Recognition of a Nocardioides HIT domain-containing protein by a minibinder

The site on this HIT domain-containing protein from Nocardioides poses a problem of mixed chemistry. Built mostly from loops, it places hydrocarbon side chains beside carboxylates and exposed peptide groups. A partner must cover the former without stripping water from the latter and leaving them unpaired. All structures and outcomes here are inferred by computation, not measured.

Target sequence: MSATSDDCIFCTIVAGEIPADVIGRSEHAIAFKDLNPQAPFHALVVPLDHHENVAASAAADPAVIGHLVALADTVARESGNPDYRLVANTGAAVGQSVFHTHFHVLGGSSRMSESLI

Starting binder, 92 residues: SQLQIFEQLAPFLGPKANLLILRIVIRQGEKRGKLARRDARRLLRKLRRLKRDFERNGRRHSDRYWKRRIRRIFNELVRDVERHARELRRRQ

A model of the two together, with the target as the first chain:
């Protein structure tokens, strides 16, 4: 069930093994720009600890969800995007392709009816 | 899909990162049932040989040269994933 750090792109980014455009960091999370943005502002907020999805992270440590939301708000506001969408996909059928908990932070022109991921 | 991860990231990164990402994509493909075990093992052996060649001879060729060779293994992965998907549909 649980993936190891060797088999996870986001674990390798957290470890610094793959470079990313990091725009924020806290004790529990890292935020970086998506290389293929789906909105004028598109960042990913990722916990340092590996779990497959948001529900799994929350089950392991509910406080981590608060840390993710806080960092997302910080980086969105610092980037000039006080209005943003926060999206977590759970499962491949709804577009989750990296099985390490992450929030998409989408600003600039995102709409409720649009699927960006 | 795990294949899209390589497509989206690889053009913007160097050969070392490309090797690492492709290894992860192959292993995740096997783990998630998208790639047959024997194909994953074969592709990982090819990737290890290429990685060793890069470590020994990386300065003798451009990043583009190395990334092209890595992409050839990725193209094999794409074909193997497609074949595996057809095999799974036949069982339905």
């Amino acid at each position: 069930m649980s993936a190891t750090s060797d088999d996870c792109i986001f674990c390798t980014i957290v470890a610094g093994e793959i470079p990313a455009d990091v725009i924020g960091r806290s004790e529990h999370a890292i935020a970086f720009k998506d290389l293929n943005p789906q909105a004028p502002f598109h960042a990913l907020v990722v916990p340092l600890d590996h779990h497959e999805n948001v529900a799994a992270s929350a089950a392991a440590d509910p406080a981590v969800i608060g840390h993710l939301v806080a960092l997302a708000d910080t980086v969105a506001r610092e980037s000039g995007n006080p209005d943003y969408r926060l999206v977590a996909n759970t499962g491949a059928a709804v577009g989750q392709s990296v099985f390490h908990t992450h929030f998409h932070v989408l600003g600039g022109s995102s709409r409720m009816s649009e699927s960006l991921i | 899909s795990q294949l899209q991860i390589f497509e989206q990231l690889a053009p913007f990164l160097g050969p070392k990162a490309n090797l690492l990402i492709l290894r992860i994509v192959i292993r995740q493909g096997e783990k998630r049932g998208k790639l047959a075990r024997r194909d994953a093992r074969r592709l990982l052996r090819k990737l290890r040989r290429l990685k060793r060649d890069f470590e020994r001879n990386g300065r003798r060729h451009s990043d583009r040269y190395w990334k092209r060779r890595i992409r050839r293994i990725f193209n094999e992965l794409v074909r193997d994933v497609e074949r595996h998907a057809r095999e799974l549909r036949r069982r339905q």

Each step edits the parent, the best design so far, and is compared with it. Residues belong to the binder unless assigned to the target.

1. The first edits are p.Phe12His + p.Leu20Ile. Phe12, in helix 1, has no steady target contact; Leu20, in helix 2, rests on target Thr12 and Ile18. The pair is predicted to benefit binding and becomes the parent. His12 reaches target Leu35, Ile20 keeps only target Ile18, and Gln8 gains a backbone hydrogen bond with target Asn36. The added helix 1 contacts may help, but neither edit is isolated.

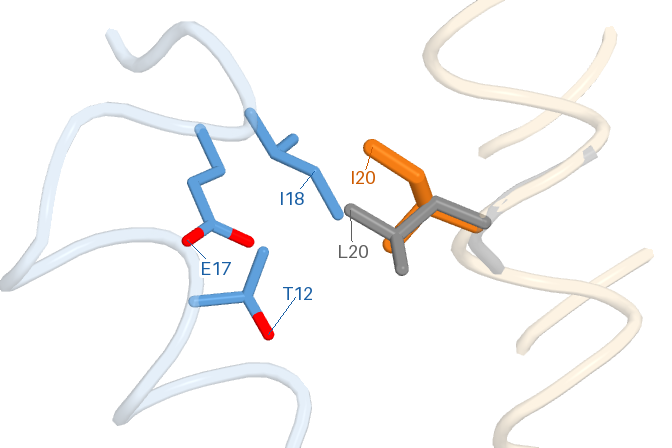
The p.Leu20Ile edit, old side chain gray and new orange, with target Thr12, Glu17 and Ile18 in blue. These views use one predicted model apiece and draw its polar contacts as dashes; a bond that most other predictions lack is treated as absent in the text.

2. The edit p.Gln8Asp replaces the helix 1 residue that touches and hydrogen-bonds to target Asn36. By the model's account, it likely has no effect on binding, and the parent stays. The shorter Asp8 only grazes that asparagine, suggesting the contact contributes little.

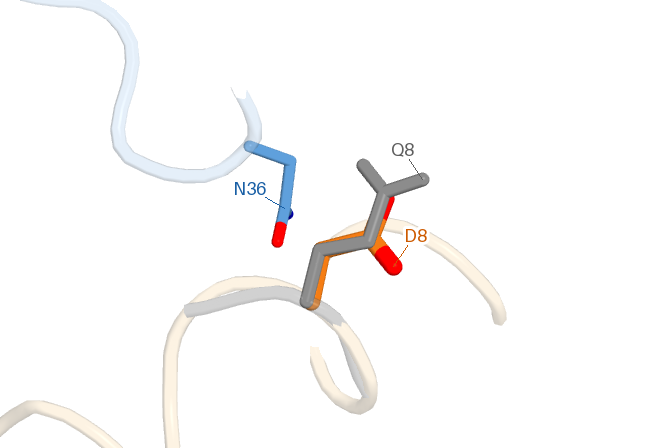
The p.Gln8Asp edit beside target Asn36.

3. In helices 3 and 4, p.Arg59Lys + p.His84Tyr changes residues with no lasting target contact. The swap is expected to leave an equally good binder and is not retained. Both replacements also stay clear of the target, which probably explains the tolerance.

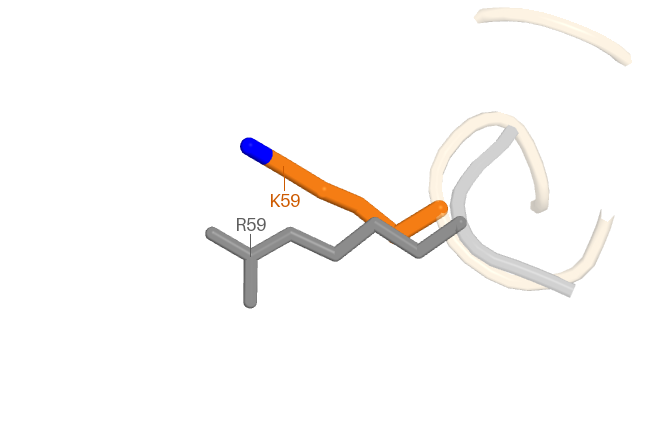
The p.Arg59Lys edit, with no target residue near enough to draw.

4. The edit p.Asn75Asp charges a helix 4 position outside the interface. One would expect this variant to bind about as tightly as the parent, which stays. Asp75 likewise finds no partner on the target.

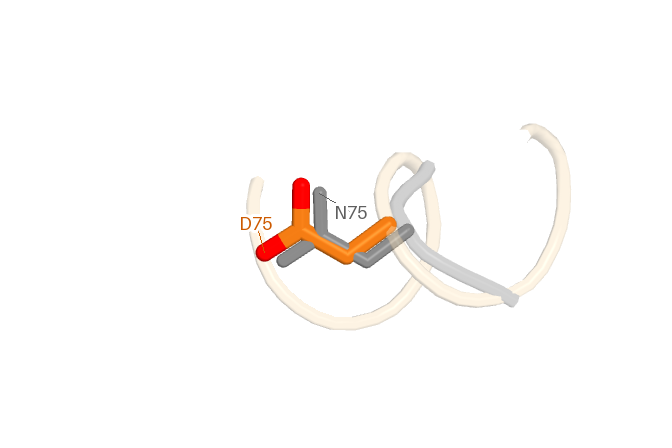
The p.Asn75Asp edit, with no target residue in range.

5. In p.Ser1Glu + p.Leu13Arg, the outgoing serine brushes target Ser97, and the leucine, in the loop after helix 1, lies against target Pro19. The pair is predicted to be detrimental and is dropped. Arg13 keeps the proline contact and hydrogen-bonds to its backbone, but Glu1 has no steady partner. Ile5 loses target Ser97 and Val98, and Gln8 its hydrogen bond, so a loosened helix 1 may outweigh the new bond.

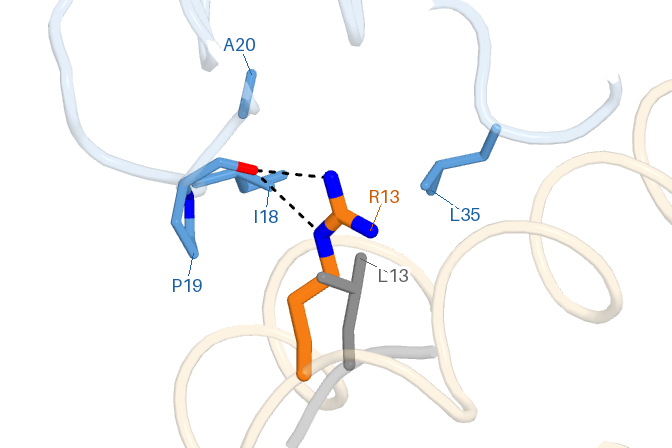
The p.Leu13Arg edit among target Ile18, Pro19, Ala20 and Leu35.

6. The edits p.Leu13Pro + p.Ile24Met alter the contact with target Pro19 and a helix 2 residue seated on target Asp7, Cys8 and Ile9. According to the model, they likely diminish binding greatly, and the parent stands. No reliable pose emerges. Proline could distort the loop, or flexible methionine could fit less snugly than isoleucine.

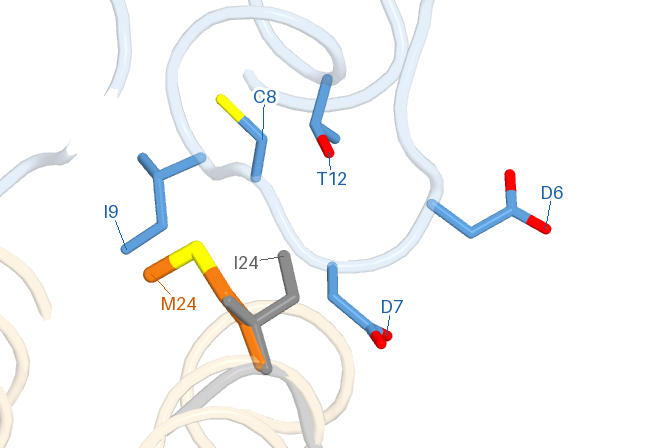
The p.Ile24Met edit, overlaid on the parent's pose, near target Asp7, Cys8 and Ile9.

7. In p.Ile5Phe + p.Ile20Ser, the first isoleucine touches target Ile9, Ser97 and Val98 from helix 1, and the second touches target Ile18. The swap is expected to leave a much weaker binder and is discarded. Phe5 meets target Ile9, Leu35 and Val98, while Ser20 loses contact; the Gln8 hydrogen bond and His12 packing also vanish. Ring bulk, lost hydrocarbon or both may be responsible.

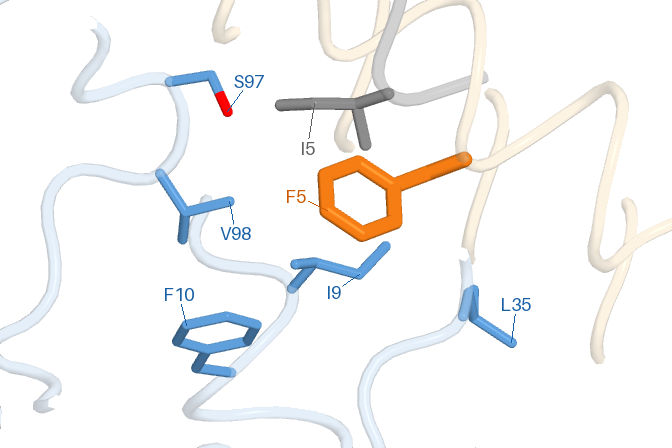
The p.Ile5Phe edit among target Ile9, Phe10, Leu35, Ser97 and Val98.

8. The pair p.Gln8Leu + p.Ile24Glu replaces the residues facing target Asn36 and target Asp7 to Ile9. One would expect far weaker binding, so the parent is kept. The model cannot place this variant with confidence. A carboxylate beside target Asp7 and Ile9 plausibly suffers repulsion and poor hydration, although Leu8 may contribute.

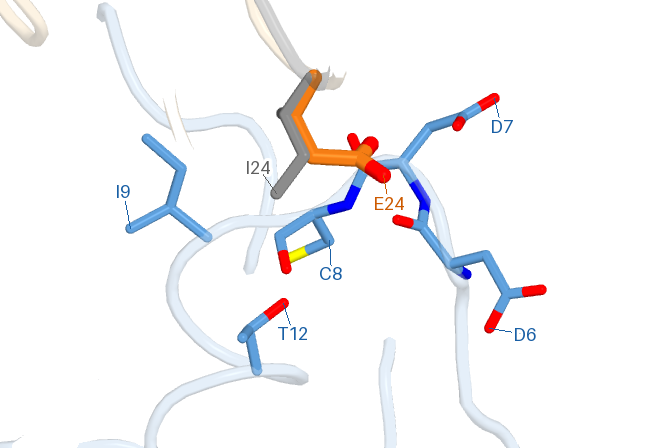
The p.Ile24Glu edit, overlaid on the parent's pose, near target Asp6, Asp7 and Ile9.

9. Alone, p.Ile5Met changes the side chain spanning target Ile9, Ser97 and Val98. It is predicted to harm binding and is set aside. Met5 retains only target Ile9, and His12 leaves target Leu35, though Ile20 gains target Thr12. Hydrophobicity without the branched shape seems insufficient.

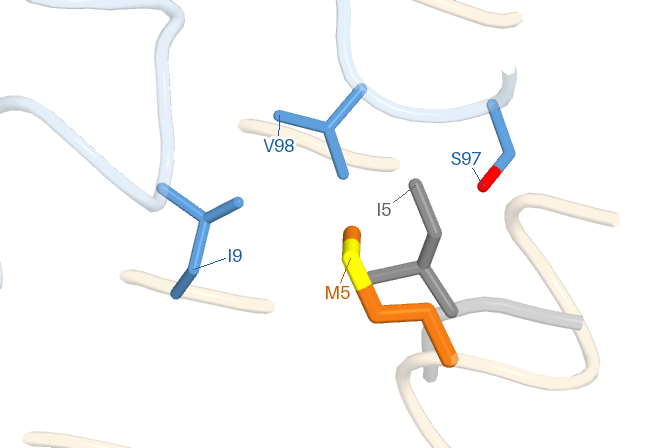
The p.Ile5Met edit with target Ile9, Ser97 and Val98.

10. The edits p.Ile20Val + p.Ile24Val trim a carbon from each residue, over target Ile18 and target Asp7 to Ile9 respectively. The model indicates that they likely diminish binding, and the parent remains. Both valines keep those partners, and new contacts appear, including a salt bridge from Arg23 to target Glu17. However, Ile5 loses target Ile9 and Ser97, and Arg27 its bridge to target Asp7. Smaller side chains may let the binder settle differently.

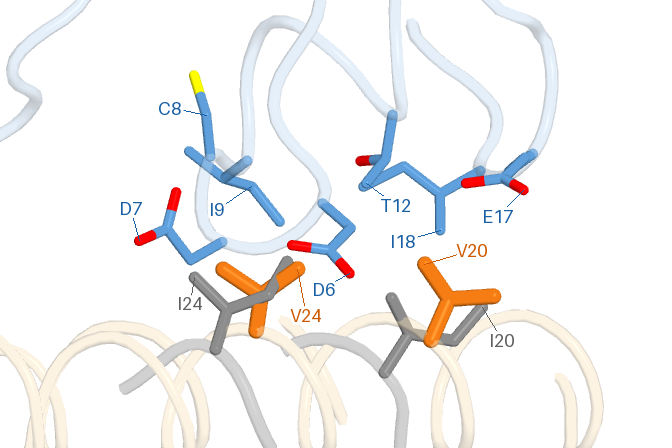
The p.Ile20Val + p.Ile24Val edits with target Asp7, Cys8, Ile9, Thr12 and Ile18.

11. The edit p.Ile5Thr puts a hydroxyl where isoleucine meets target Ile9, Ser97 and Val98. It is expected to leave a weaker binder and is not adopted. Thr5 scarcely reaches any of them, so branching apparently needs sufficient size and hydrophobicity too.

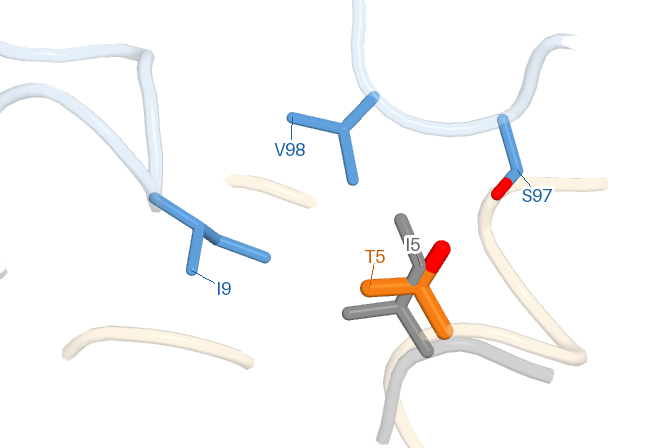
The p.Ile5Thr edit facing target Ile9, Ser97 and Val98.

12. In helix 1, p.Leu9Lys replaces a leucine lying on target Leu35. One would expect weaker binding than with the parent, which stays. Lys9 still touches that leucine, so contacts alone do not explain the loss; placing a charge against hydrocarbon may be the cost.

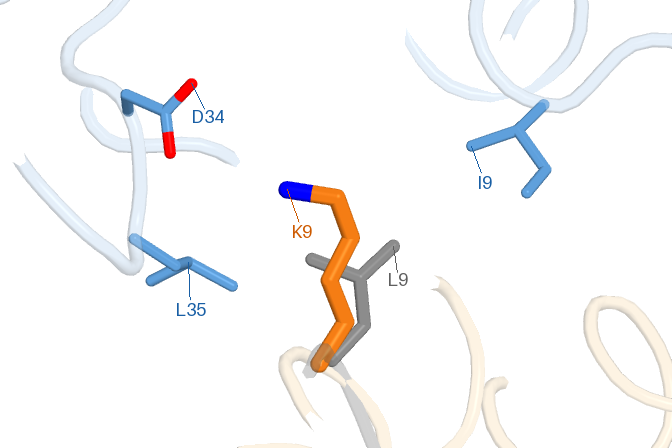
The p.Leu9Lys edit near target Ile9, Asp34 and Leu35.

13. The pair p.Ile21Ala + p.Ile24Asn changes helix 2 residues that together cover target Asp7, Cys8, Ile9 and Ile18. It is predicted to be severely detrimental and is abandoned. No dependable complex is modelled, plausibly because too much nonpolar surface disappears at once.

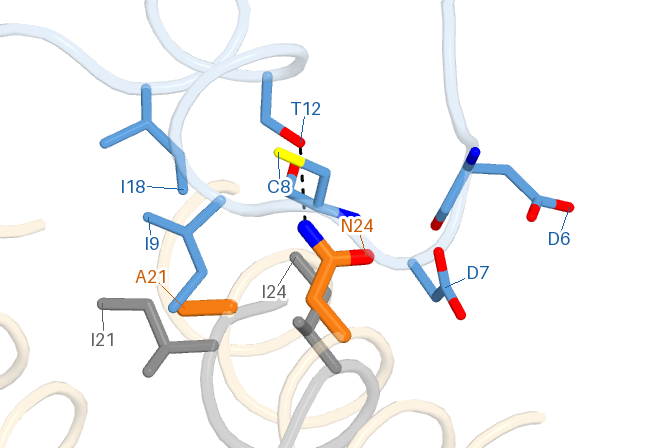
The p.Ile21Ala + p.Ile24Asn edits, overlaid on the parent's pose, with target Asp7, Cys8, Ile9 and Ile18.

14. The edits p.Leu13Gln + p.Ile24Glu make polar the residues touching target Pro19 and target Asp7 to Ile9. By the model's account, they likely diminish binding sharply, and the parent holds. The pose is again uncertain. Glu24, shared with step 8, is the likelier cause, though it is never tested alone.

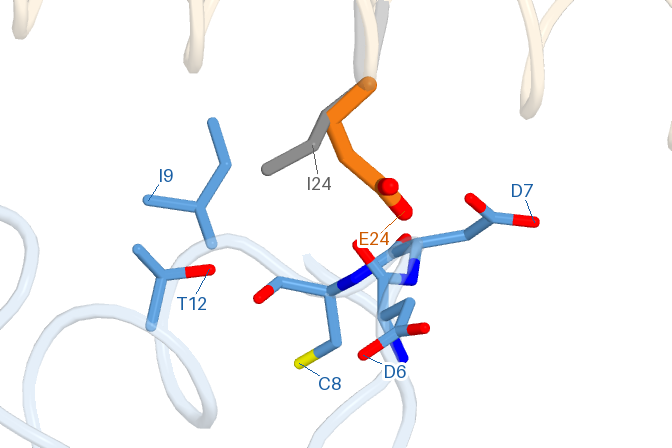
The p.Ile24Glu edit, superimposed on the parent's pose, beside target Asp7, Cys8, Ile9 and Thr12.

15. The pair p.Leu13Ser + p.Ile20Leu shrinks the residue on target Pro19 and restores leucine where isoleucine meets target Ile18. It is expected to leave a comparable binder and is not carried forward. Ser13 still touches the proline, and Leu20 shifts to target Thr12 and Glu17. Ile5 loses target Ser97 and Gln8 its hydrogen bond. Both edited positions appear to allow some latitude, unless their effects cancel.

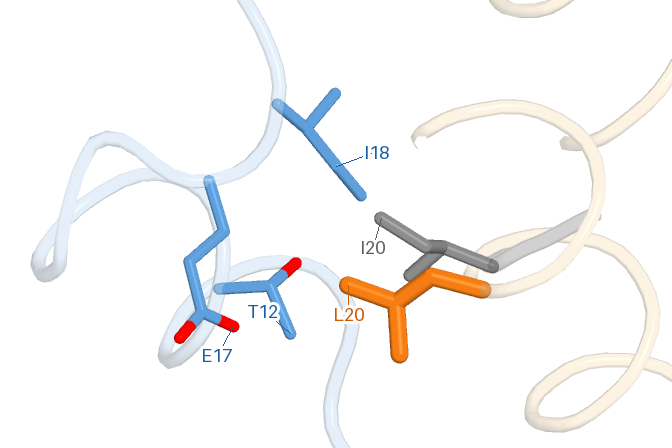
The p.Ile20Leu edit with target Thr12, Glu17 and Ile18.

16. In p.Gln2Glu + p.Ile24Leu, the glutamine hydrogen-bonds to the backbone of target Ser97, and the isoleucine covers target Asp7 to Ile9. One would expect much weaker binding, and the parent is retained. Glu2 loses contact, while Leu24 exchanges target Cys8 for Thr12. Arg27 no longer packs against target Asp7, and Arg32 loses its bridge to target Glu52. Losing the amide donor or changing the branching could each be responsible.

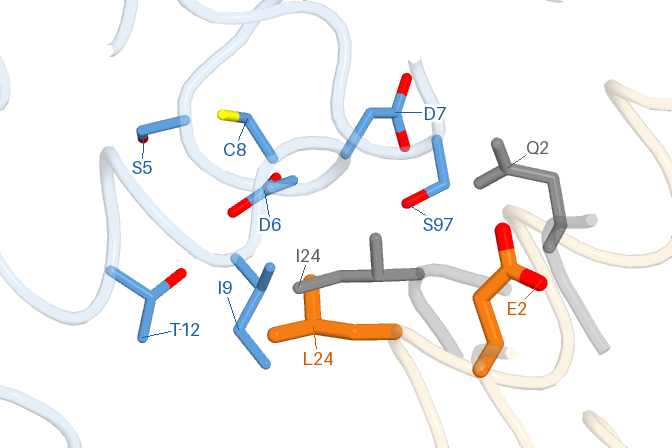
The p.Gln2Glu + p.Ile24Leu edits with target Asp7, Cys8, Ile9, Thr12 and Ser97.

17. The edits p.Leu13Tyr + p.Glu76Arg change the loop residue on target Pro19 and a helix 4 residue outside the interface. They are predicted to benefit binding and form the new parent. Tyr13 spans target Ile18, Pro19 and Leu35 and hydrogen-bonds to the proline's backbone, although Gln8 loses its bond. The broad ring is the plausible contributor, but Arg76, still without contact, could help by offsetting the site's negative charge.

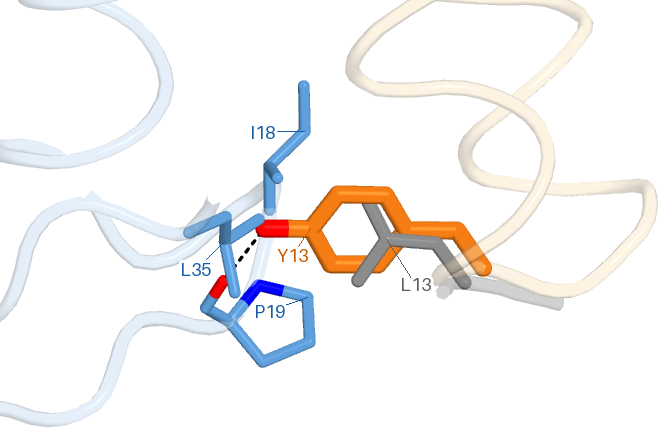
The p.Leu13Tyr edit with target Ile18, Pro19 and Leu35.

18. In helix 2, p.Arg27Asn + p.Gln28Lys replaces a salt bridge to target Asp7 and a hydrogen bond to its backbone. The model indicates that this likely diminishes binding greatly, so the parent stays. Asn27 hydrogen-bonds to the aspartate, Lys28 merely touches it, and Lys31 switches its bridge from target Glu52 to Asp7. The rearranged network seems a poor substitute.

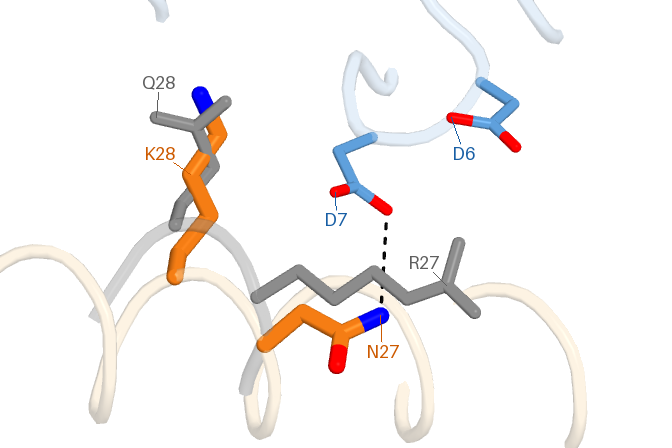
The p.Arg27Asn + p.Gln28Lys edits beside target Asp6 and Asp7.

19. The edit p.Ala17Val enlarges a helix 2 residue that just grazes target Ile18. It is expected to leave a stronger binder and is kept. Val17 now packs against that isoleucine, its added methyl groups probably filling a gap.

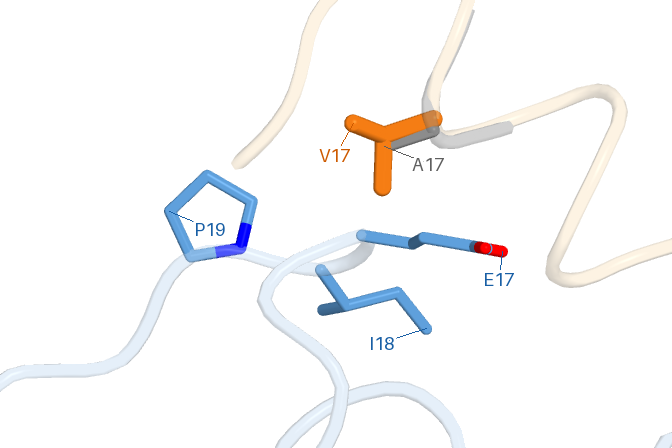
The p.Ala17Val edit near target Glu17, Ile18 and Pro19.

The best design carries p.Phe12His + p.Leu13Tyr + p.Ala17Val + p.Leu20Ile + p.Glu76Arg. Its interface is confidently modelled, and it is predicted to bind far better than the starting binder.

Final sequence: SQLQIFEQLAPHYGPKVNLIILRIVIRQGEKRGKLARRDARRLLRKLRRLKRDFERNGRRHSDRYWKRRIRRIFNRLVRDVERHARELRRRQ

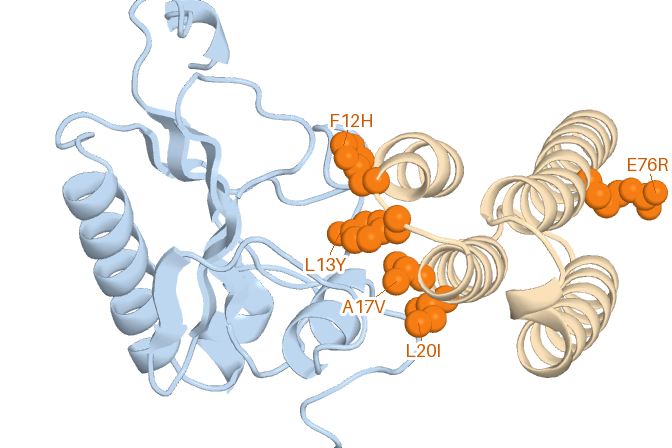
The final complex, target pale blue and binder pale orange, with side chains that differ from the start as orange spheres.

The predictions favor a branched hydrocarbon center: Ile5, Leu9, Ile21 and Ile24 around target Ile9, with Val17 and isoleucine or leucine at position 20 nearby. His12 and Tyr13 extend coverage over target Leu35 and Pro19, the tyrosine also bonding to the backbone. At the rim, they favor amides that bond to the target backbone, Gln2 at Ser97 and Gln28 at Asp7, and positive charges for its carboxylates: Arg27 for target Asp7, Lys31 and Arg32 for target Glu52.

They disfavor shrinking or reshaping Ile5, charging position 9, and disrupting the network around target Asp7. Every variant replacing Ile24 fares worse, though each carries a second edit. Position 8 and the distant positions 59, 75 and 84 appear more permissive.